# Reading an antibody interface with YqfC

A tyrosine on one strand of the sporulation protein YqfC, from Eubacteriales, meets all three heavy-chain binding loops of our starting antibody Fv. What does the surface around it ask of a binder?

Target sequence: MAIKAARAVELPIDFVAGMVHLDFSGNREVVVEGCRGVLEYDENIVCIDTGKMKVRFLGRDLAIRNYIDKSITVSGFINSVEFLT

Starting Fv: VH: EVQLVESGGGLVQPGGSLRLSCEASEITTLPHFDNWVRQAPGKGLEWVSIIDFDGKINYADSVKGRFTISRDNSKNTMYLQMNSLRAEDTAVYYCARRLLFRPIEFWGQGTLVTVSS VL: QSVLTQPPSVSAAPGQKVTISCSGSSSNIGRYDVSWYQQLPGTAPKLLIYDNDERPSGIPDRFSGSKSGTSATLGITGLQTGDEADYYCGTYDSSLNGMVFGGGTKLTVL

Computed backbone of the complex, before any changes:
């Protein structure tokens, strides 16, 4: 379905398949799906490789709370989110 | 690149003790899991113990109660305290590191432990 | 007894193809990605395949991996005498909260 929708509206297939999913609870918690690795990690920076892009969270008191399958929960005070390709 | 170097192996009598060390060449802040994996002569790989980036620890059933894994971050070193050693603990012991969501990518060269009278 | 089951040995002539199976359960292969390790005689294991079918840099494409259900397969084509080694599958196991390995497969190139 997603691939057909992308072709119907002339989006590149990779825009609809394998997109990064971030589920924020305010600026205190984010669930990241599709993780392939952690590239940077301390109390001020969490940078996640998702395959198609890297997602960098900046803030304070940042920590990974859960890591089940390819999903993680990052908690703390999130000040900014960068998407890096 | 991280290099892991084991030390502390040797010959010990049954019931004896040894402490293995694994020193990493670099400090990393990335979440990682440090493992001990052993290989008896002519046999396959056997997972022994793990310590994760939060300090959570687990052991294979065959070593629970006899082996203790620990880590000293100031020395960039992981340890395996082996007590009540048995002949079946004879093996090359590897330290092995995996990053979160990655397989074991870094292996030491191993240190031989021989438990024999 | 290893948690993951591999054949103890396989053999084939240079230039030929072999496959090595790895059978697990829902608590390991059915849930987590599989890696394969090559152990040449007298050396430490080396990562050969990760994420079921990905090759690290420097591993030629004649090495391949796949996973279906609770089983994984390593494929090697164009066999060379330098491929003689022990091959291990490995993954995480949720019941043990730790890594598990297959019993290993000795490849002989005749």

Every verdict on binding here comes from scoring the interface of a predicted structure, with nothing measured. HC and LC mark the antibody's heavy and light chains, each numbered sequentially rather than by an antibody scheme.

That tyrosine is the target's Y67. HC F33, F53, L100 and F101 gather around it, and HC D52 hydrogen-bonds to it. HC T29, L30 and P31 follow the target strand from V38 to Y41, while LC D33 and D51 form salt bridges with the target's K70.

## HC L100F

What happens if this CDR-H3 leucine becomes an aromatic residue? The mutation is predicted to be very harmful. Leucine lies against the target's V38, I64 and Y67, but with phenylalanine the model cannot place the antibody reliably. The broad, rigid ring may fit that hydrophobic patch poorly.

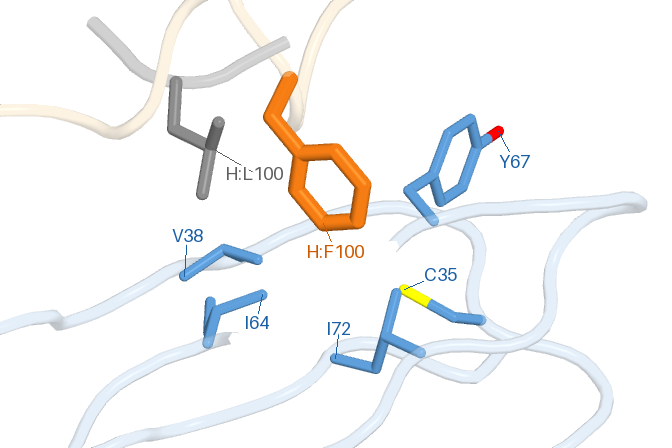
HC L100F, with the old side chain gray and the new one orange, beside target V38, I64 and Y67 in blue. Only one of the repeated predictions is pictured each time, with dashes for its possible hydrogen bonds; the text follows the consensus of the predictions, so the two can differ.

## HC L100I

And if the same leucine becomes its isomer? The modelled interaction gets stronger, making this the best design so far. Isoleucine keeps contact with the target's V38 and Y67, though not I64, and HC R98 replaces HC D52 as the hydrogen-bond partner of Y67. With size unchanged, the gain plausibly comes from branching closer to the backbone.

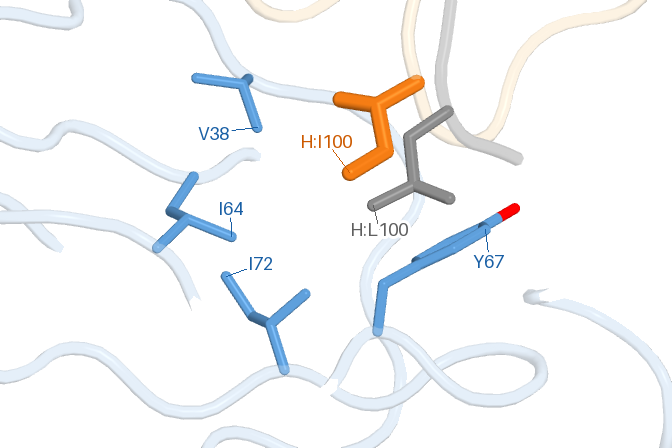
HC L100I near target V38, I64 and Y67, with the old binder laid onto the new pose.

## HC R102E and LC G98A

What follows from reversing a charge in CDR-H3 and adding a methyl group in CDR-L3? This mutant is far less likely to bind, by the model. HC R102 only grazes the target's R36, and LC G98 has no lasting target contact. Glutamate near arginine sounds attractive, yet no dependable complex emerges, and the contacts do not explain why.

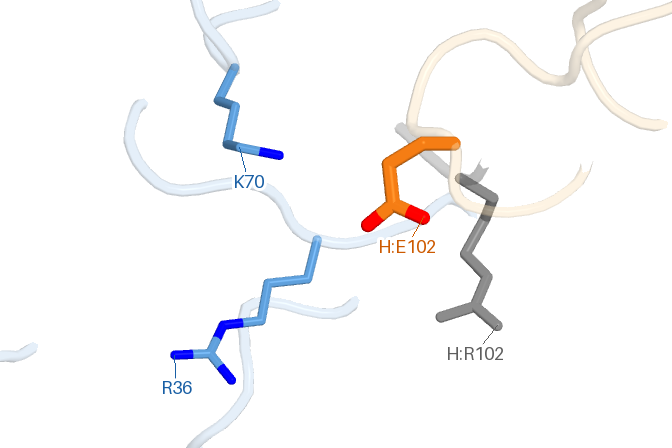
HC R102E with target R36 and K70.

## HC F33N, HC I100Y and LC R31V

Suppose two hydrophobic contacts become more polar while CDR-L1 loses an arginine: what then? We expect a much weaker binder. HC F33 and I100 both touch the target's Y67, with I100 also reaching V38, whereas LC R31 has no regular partner. The mutant's placement is uncertain. Tyrosine may fit HC 100 poorly, as phenylalanine seems to, but the mutations cannot be separated.

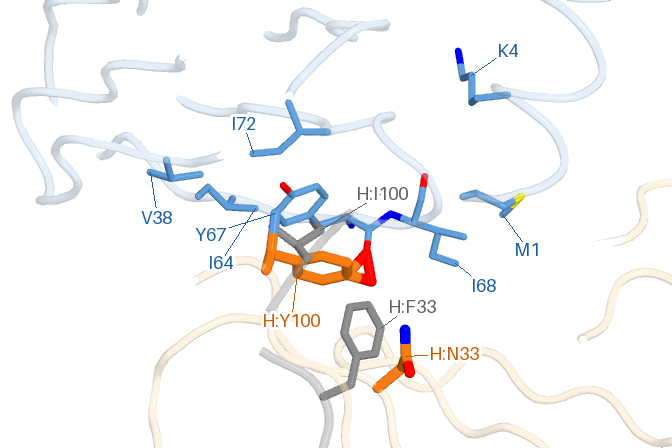
HC I100Y and F33N near target V38, I64 and Y67.

## HC I100V, HC F101V and LC R31Q

How do two valines in CDR-H3 fare alongside a glutamine in CDR-L1? The modelled interaction gets much weaker, and no clear binding mode remains. In the best design so far, HC F101 spans the target's C35 through V38 as well as Y67, K70 and I72. Shortening both it and its neighbour probably leaves that surface poorly covered.

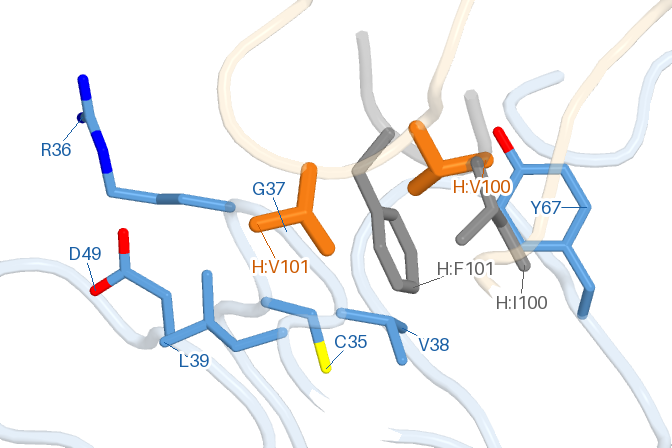
HC F101V and I100V near target G37, V38 and Y67, with the mutant laid onto the earlier pose.

## HC P31V, HC D52Q and HC F53H

What about changing CDR-H1 and CDR-H2 together? The combination is predicted to be severely harmful. HC P31 rests on the target's V38 and Y41, HC F53 covers I64 and Y67, and HC D52 currently lacks a consistent contact. Losing proline's rigidity or phenylalanine's nonpolar face could matter, although there is no trustworthy mutant complex to check.

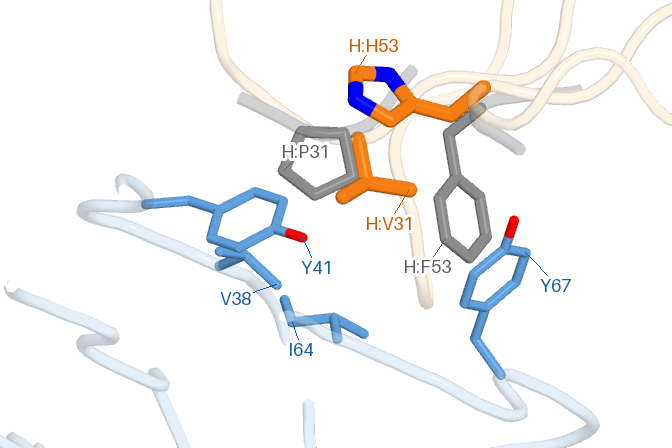
HC P31V and F53H with target V38, Y41, I64 and Y67.

## HC F33L and HC F101V

Can aliphatic side chains stand in for two rings? By the model, binding becomes far less likely. Both phenylalanines touch the target's Y67, and without them the antibody finds no settled position. Since leucine and valine are also hydrophobic, size and shape presumably count at one or both sites.

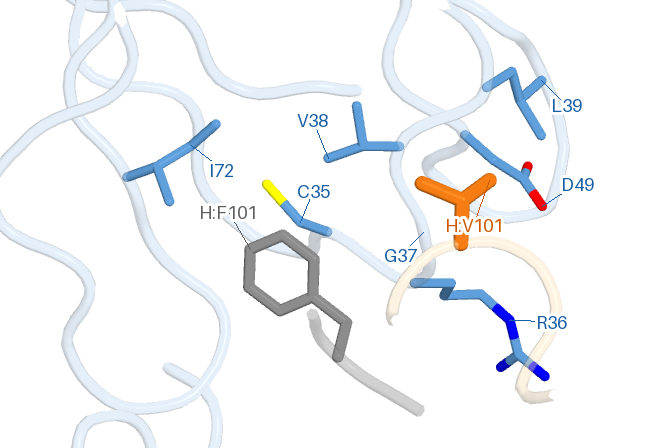
HC F101V near target C35, V38 and I72, with the mutant laid onto the earlier pose.

## HC L30Y and HC F101L

What if CDR-H1 gains a ring while CDR-H3 gives one up? This is expected to be a much weaker binder. HC Y30 hydrogen-bonds to the backbone of the target's V38 but lacks leucine's contacts with L39 and E40. HC L101 no longer reaches the target's V38 or I72. The antibody shifts, also parting HC R98 from target Y67 and HC I100 from target V38. The new bond apparently cannot repay those losses.

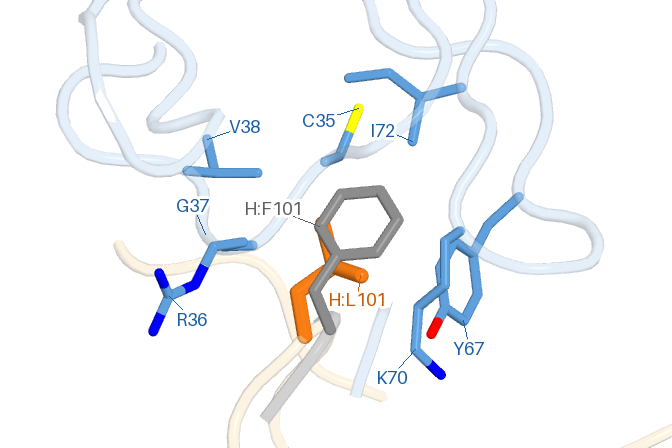
HC F101L with target V38, Y67, K70 and I72.

## HC R98D and HC F101T

How does CDR-H3 respond to two smaller polar residues? Its modelled interaction with the target weakens sharply, leaving no convincing arrangement. HC R98 hydrogen-bonds to the target's Y67, and aspartate is much shorter and oppositely charged. Threonine offers little of the broad surface of HC F101. Either mutation could be responsible.

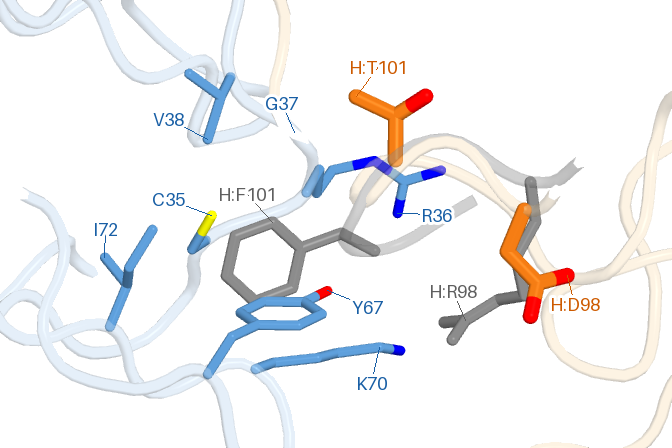
HC F101T and R98D near target V38, Y67 and K70.

## HC F101D, LC Y32W and LC N97T

Would an acid near the target's R36 and K70 suit the site, together with two light-chain mutations? The set is predicted to be very harmful, and the complex becomes uncertain. Neither LC residue steadily engages the target beforehand. Suspicion therefore leans toward HC F101D, since burying a charge in place of a ring can be costly.

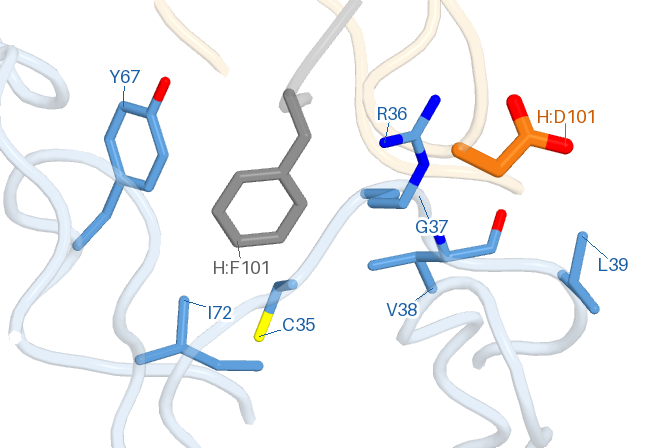
HC F101D near target R36, V38 and Y67, with the mutant laid onto the earlier pose.

## HC F33A and LC D51E

What comes of trimming a CDR-H1 ring and lengthening a CDR-L2 acid? The mutant is more likely to bind, by the model, and both mutations join HC L100I in the best design so far. LC D51 by now only brushes the target's K70, whereas E51 forms a salt bridge with R36, plausibly thanks to its extra reach. HC A33 loses touch with target Y67, but HC D52 now leans on and hydrogen-bonds to that ring, and HC F53 gains target Y41. Neither mutation can claim the gain alone.

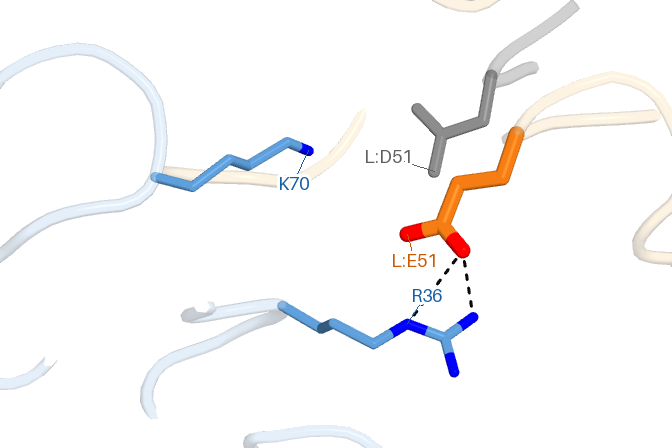
LC D51E with target R36 and K70.

## HC A33F, HC L99G and HC R102Q

And if that ring returns while CDR-H3 takes a glycine and a glutamine? A stronger binder is expected, and all three mutations carry forward. HC F33 meets the target's Y67 again. HC Q102 hydrogen-bonds to the backbone of target R36, which arginine only skims, perhaps hindered by like charges. HC 99 makes no lasting contact either way, though glycine may let the loop adjust. HC F101 gains target I68. Meanwhile HC R98 loses its bond to target Y67, HC D52 its close packing there, and HC F53 its contact with target Y41.

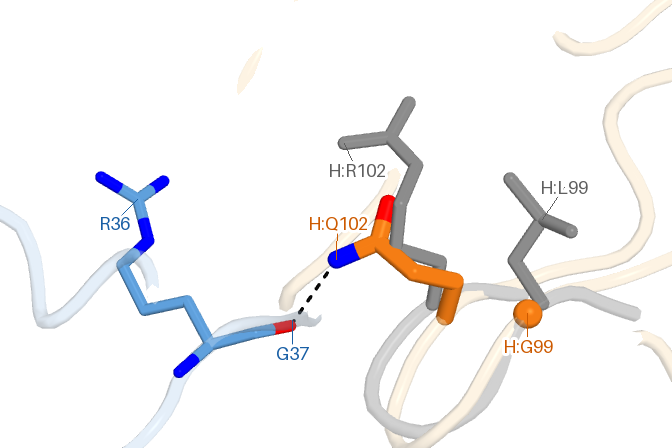
HC R102Q and L99G with target R36 and G37.

## HC Q102G

Does the new glutamine's side chain matter? Removing it is predicted to be harmful, so glutamine stays. Glycine loses the hydrogen bond to the backbone of the target's R36 and makes no steady contact in its place. This single mutation supports the inference that the bond contributes.

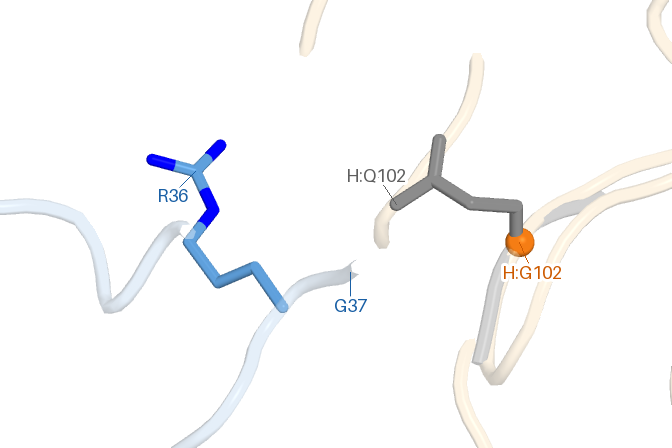
HC Q102G with target R36 and G37.

## HC F33W

What does a larger ring do beside the target's Y67? The modelled interaction gets far weaker. Both phenylalanine and tryptophan lie against Y67, so the contacts leave this unexplained. Given that alanine appears here in an improved design, excess bulk is a reasonable guess.

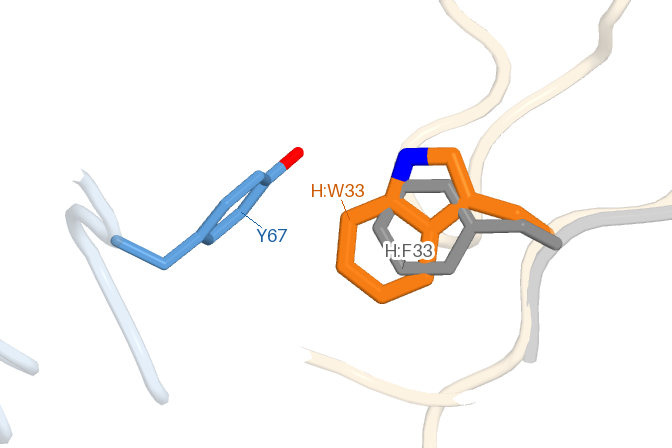
HC F33W with target Y67.

## LC E54Q

What is the effect of neutralizing this CDR-L2 acid? The mutation is predicted to be harmless but brings no gain, and it is not kept. Glutamate and glutamine each make only glancing contact with the target's R36, suggesting that this peripheral charge matters little.

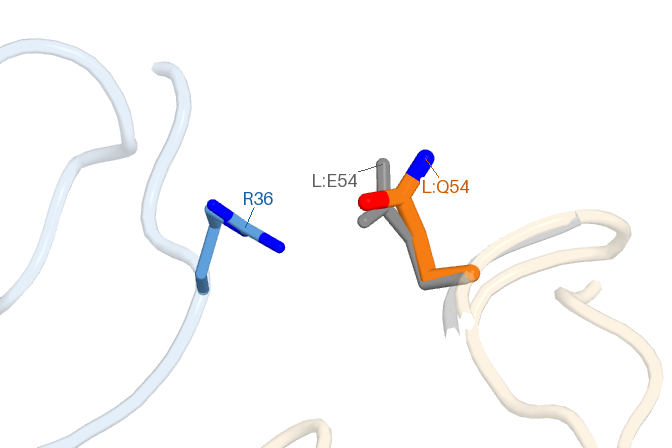
LC E54Q with target R36.

## HC I100S, HC F101V and LC D33T

What if two CDR-H3 residues shrink and a CDR-L1 acid becomes threonine? The model makes this mutant much less likely to bind. HC S100 hydrogen-bonds to the backbone of target V38 but leaves I64 and Y67, and HC V101 merely grazes target L39. LC T33 trades the salt bridge with target K70 for hydrogen bonds to D69. As the antibody shifts, HC P31 and F53 find new contacts, but HC T29, D52 and Q102 lose their hydrogen bonds. The new arrangement seems a poor substitute for the hydrophobic centre.

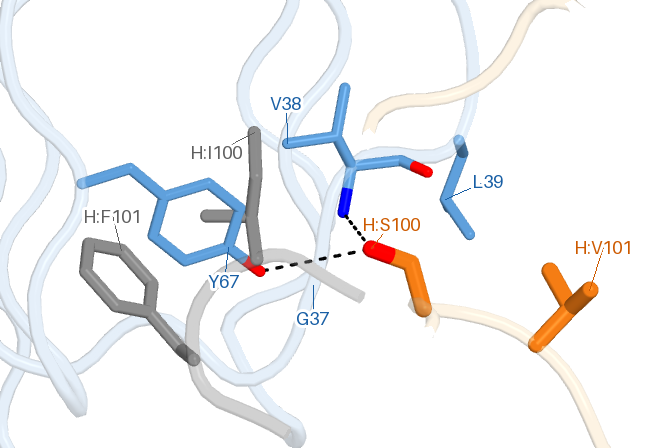
HC I100S and F101V near target V38, L39 and Y67, with the old binder laid onto the new pose.

## HC L30G and HC F101Y

How does removing a CDR-H1 side chain combine with adding a hydroxyl in CDR-H3? The result is expected to be a far weaker binder. HC Y101 keeps the ring's contacts and adds hydrogen bonds to the target backbone at I68, K70 and S71. HC G30 exchanges leucine's contacts with target V38, L39 and E40 for a backbone bond to L39. HC T29 switches its bond from target Y41 to L39, while HC F53 gains Y41. Lost packing, a looser loop or the cost of burying a hydroxyl might outweigh the added bonds.

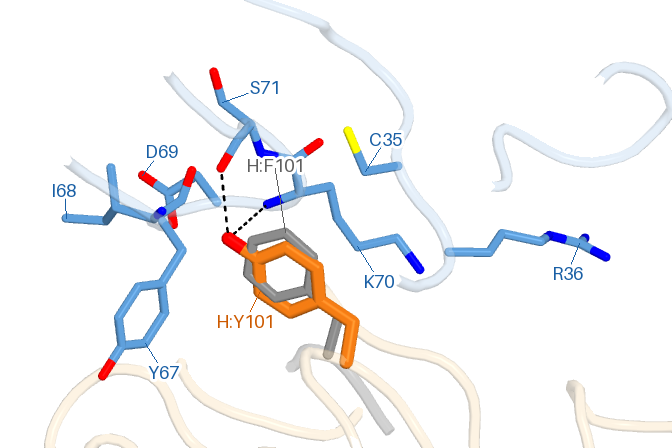
HC F101Y with target Y67, I68, K70 and S71.

## What YqfC asks of a binder

The best design overall carries HC L99G, L100I and R102Q with LC D51E, and is predicted to bind far more strongly than the start.

Final Fv: VH: EVQLVESGGGLVQPGGSLRLSCEASEITTLPHFDNWVRQAPGKGLEWVSIIDFDGKINYADSVKGRFTISRDNSKNTMYLQMNSLRAEDTAVYYCARRGIFQPIEFWGQGTLVTVSS VL: QSVLTQPPSVSAAPGQKVTISCSGSSSNIGRYDVSWYQQLPGTAPKLLIYENDERPSGIPDRFSGSKSGTSATLGITGLQTGDEADYYCGTYDSSLNGMVFGGGTKLTVL

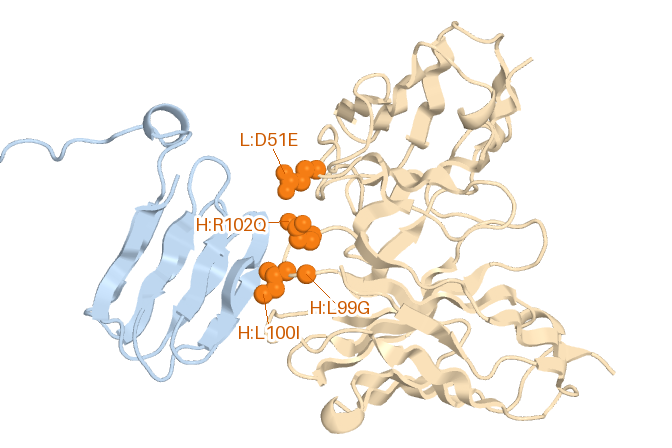
The whole final complex, with the target pale blue, the binder pale orange and side chains that differ from the start as orange spheres.

The predictions favor a closely fitted hydrophobic centre: isoleucine at HC 100 against the target's V38, I64 and Y67, and phenylalanine at HC 101 between its C35 and the stretch from Y67 to I72. Every mutant replacing that phenylalanine fares much worse in the model, although each carries other mutations. HC F33, D52 and F53 surround target Y67, while HC T29 bonds to the backbone of target Y41 and the nonpolar HC L30 and P31 cover that strand.

Around this centre, the favored design has glutamine at HC 102 for the backbone of target R36, glutamate at LC 51 for its charge, and aspartate at LC 33 for target K70. The predictions argue against aromatics at HC 100, tryptophan at HC 33, smaller residues at HC 101, and giving up hydrophobic contact in exchange for extra hydrogen bonds.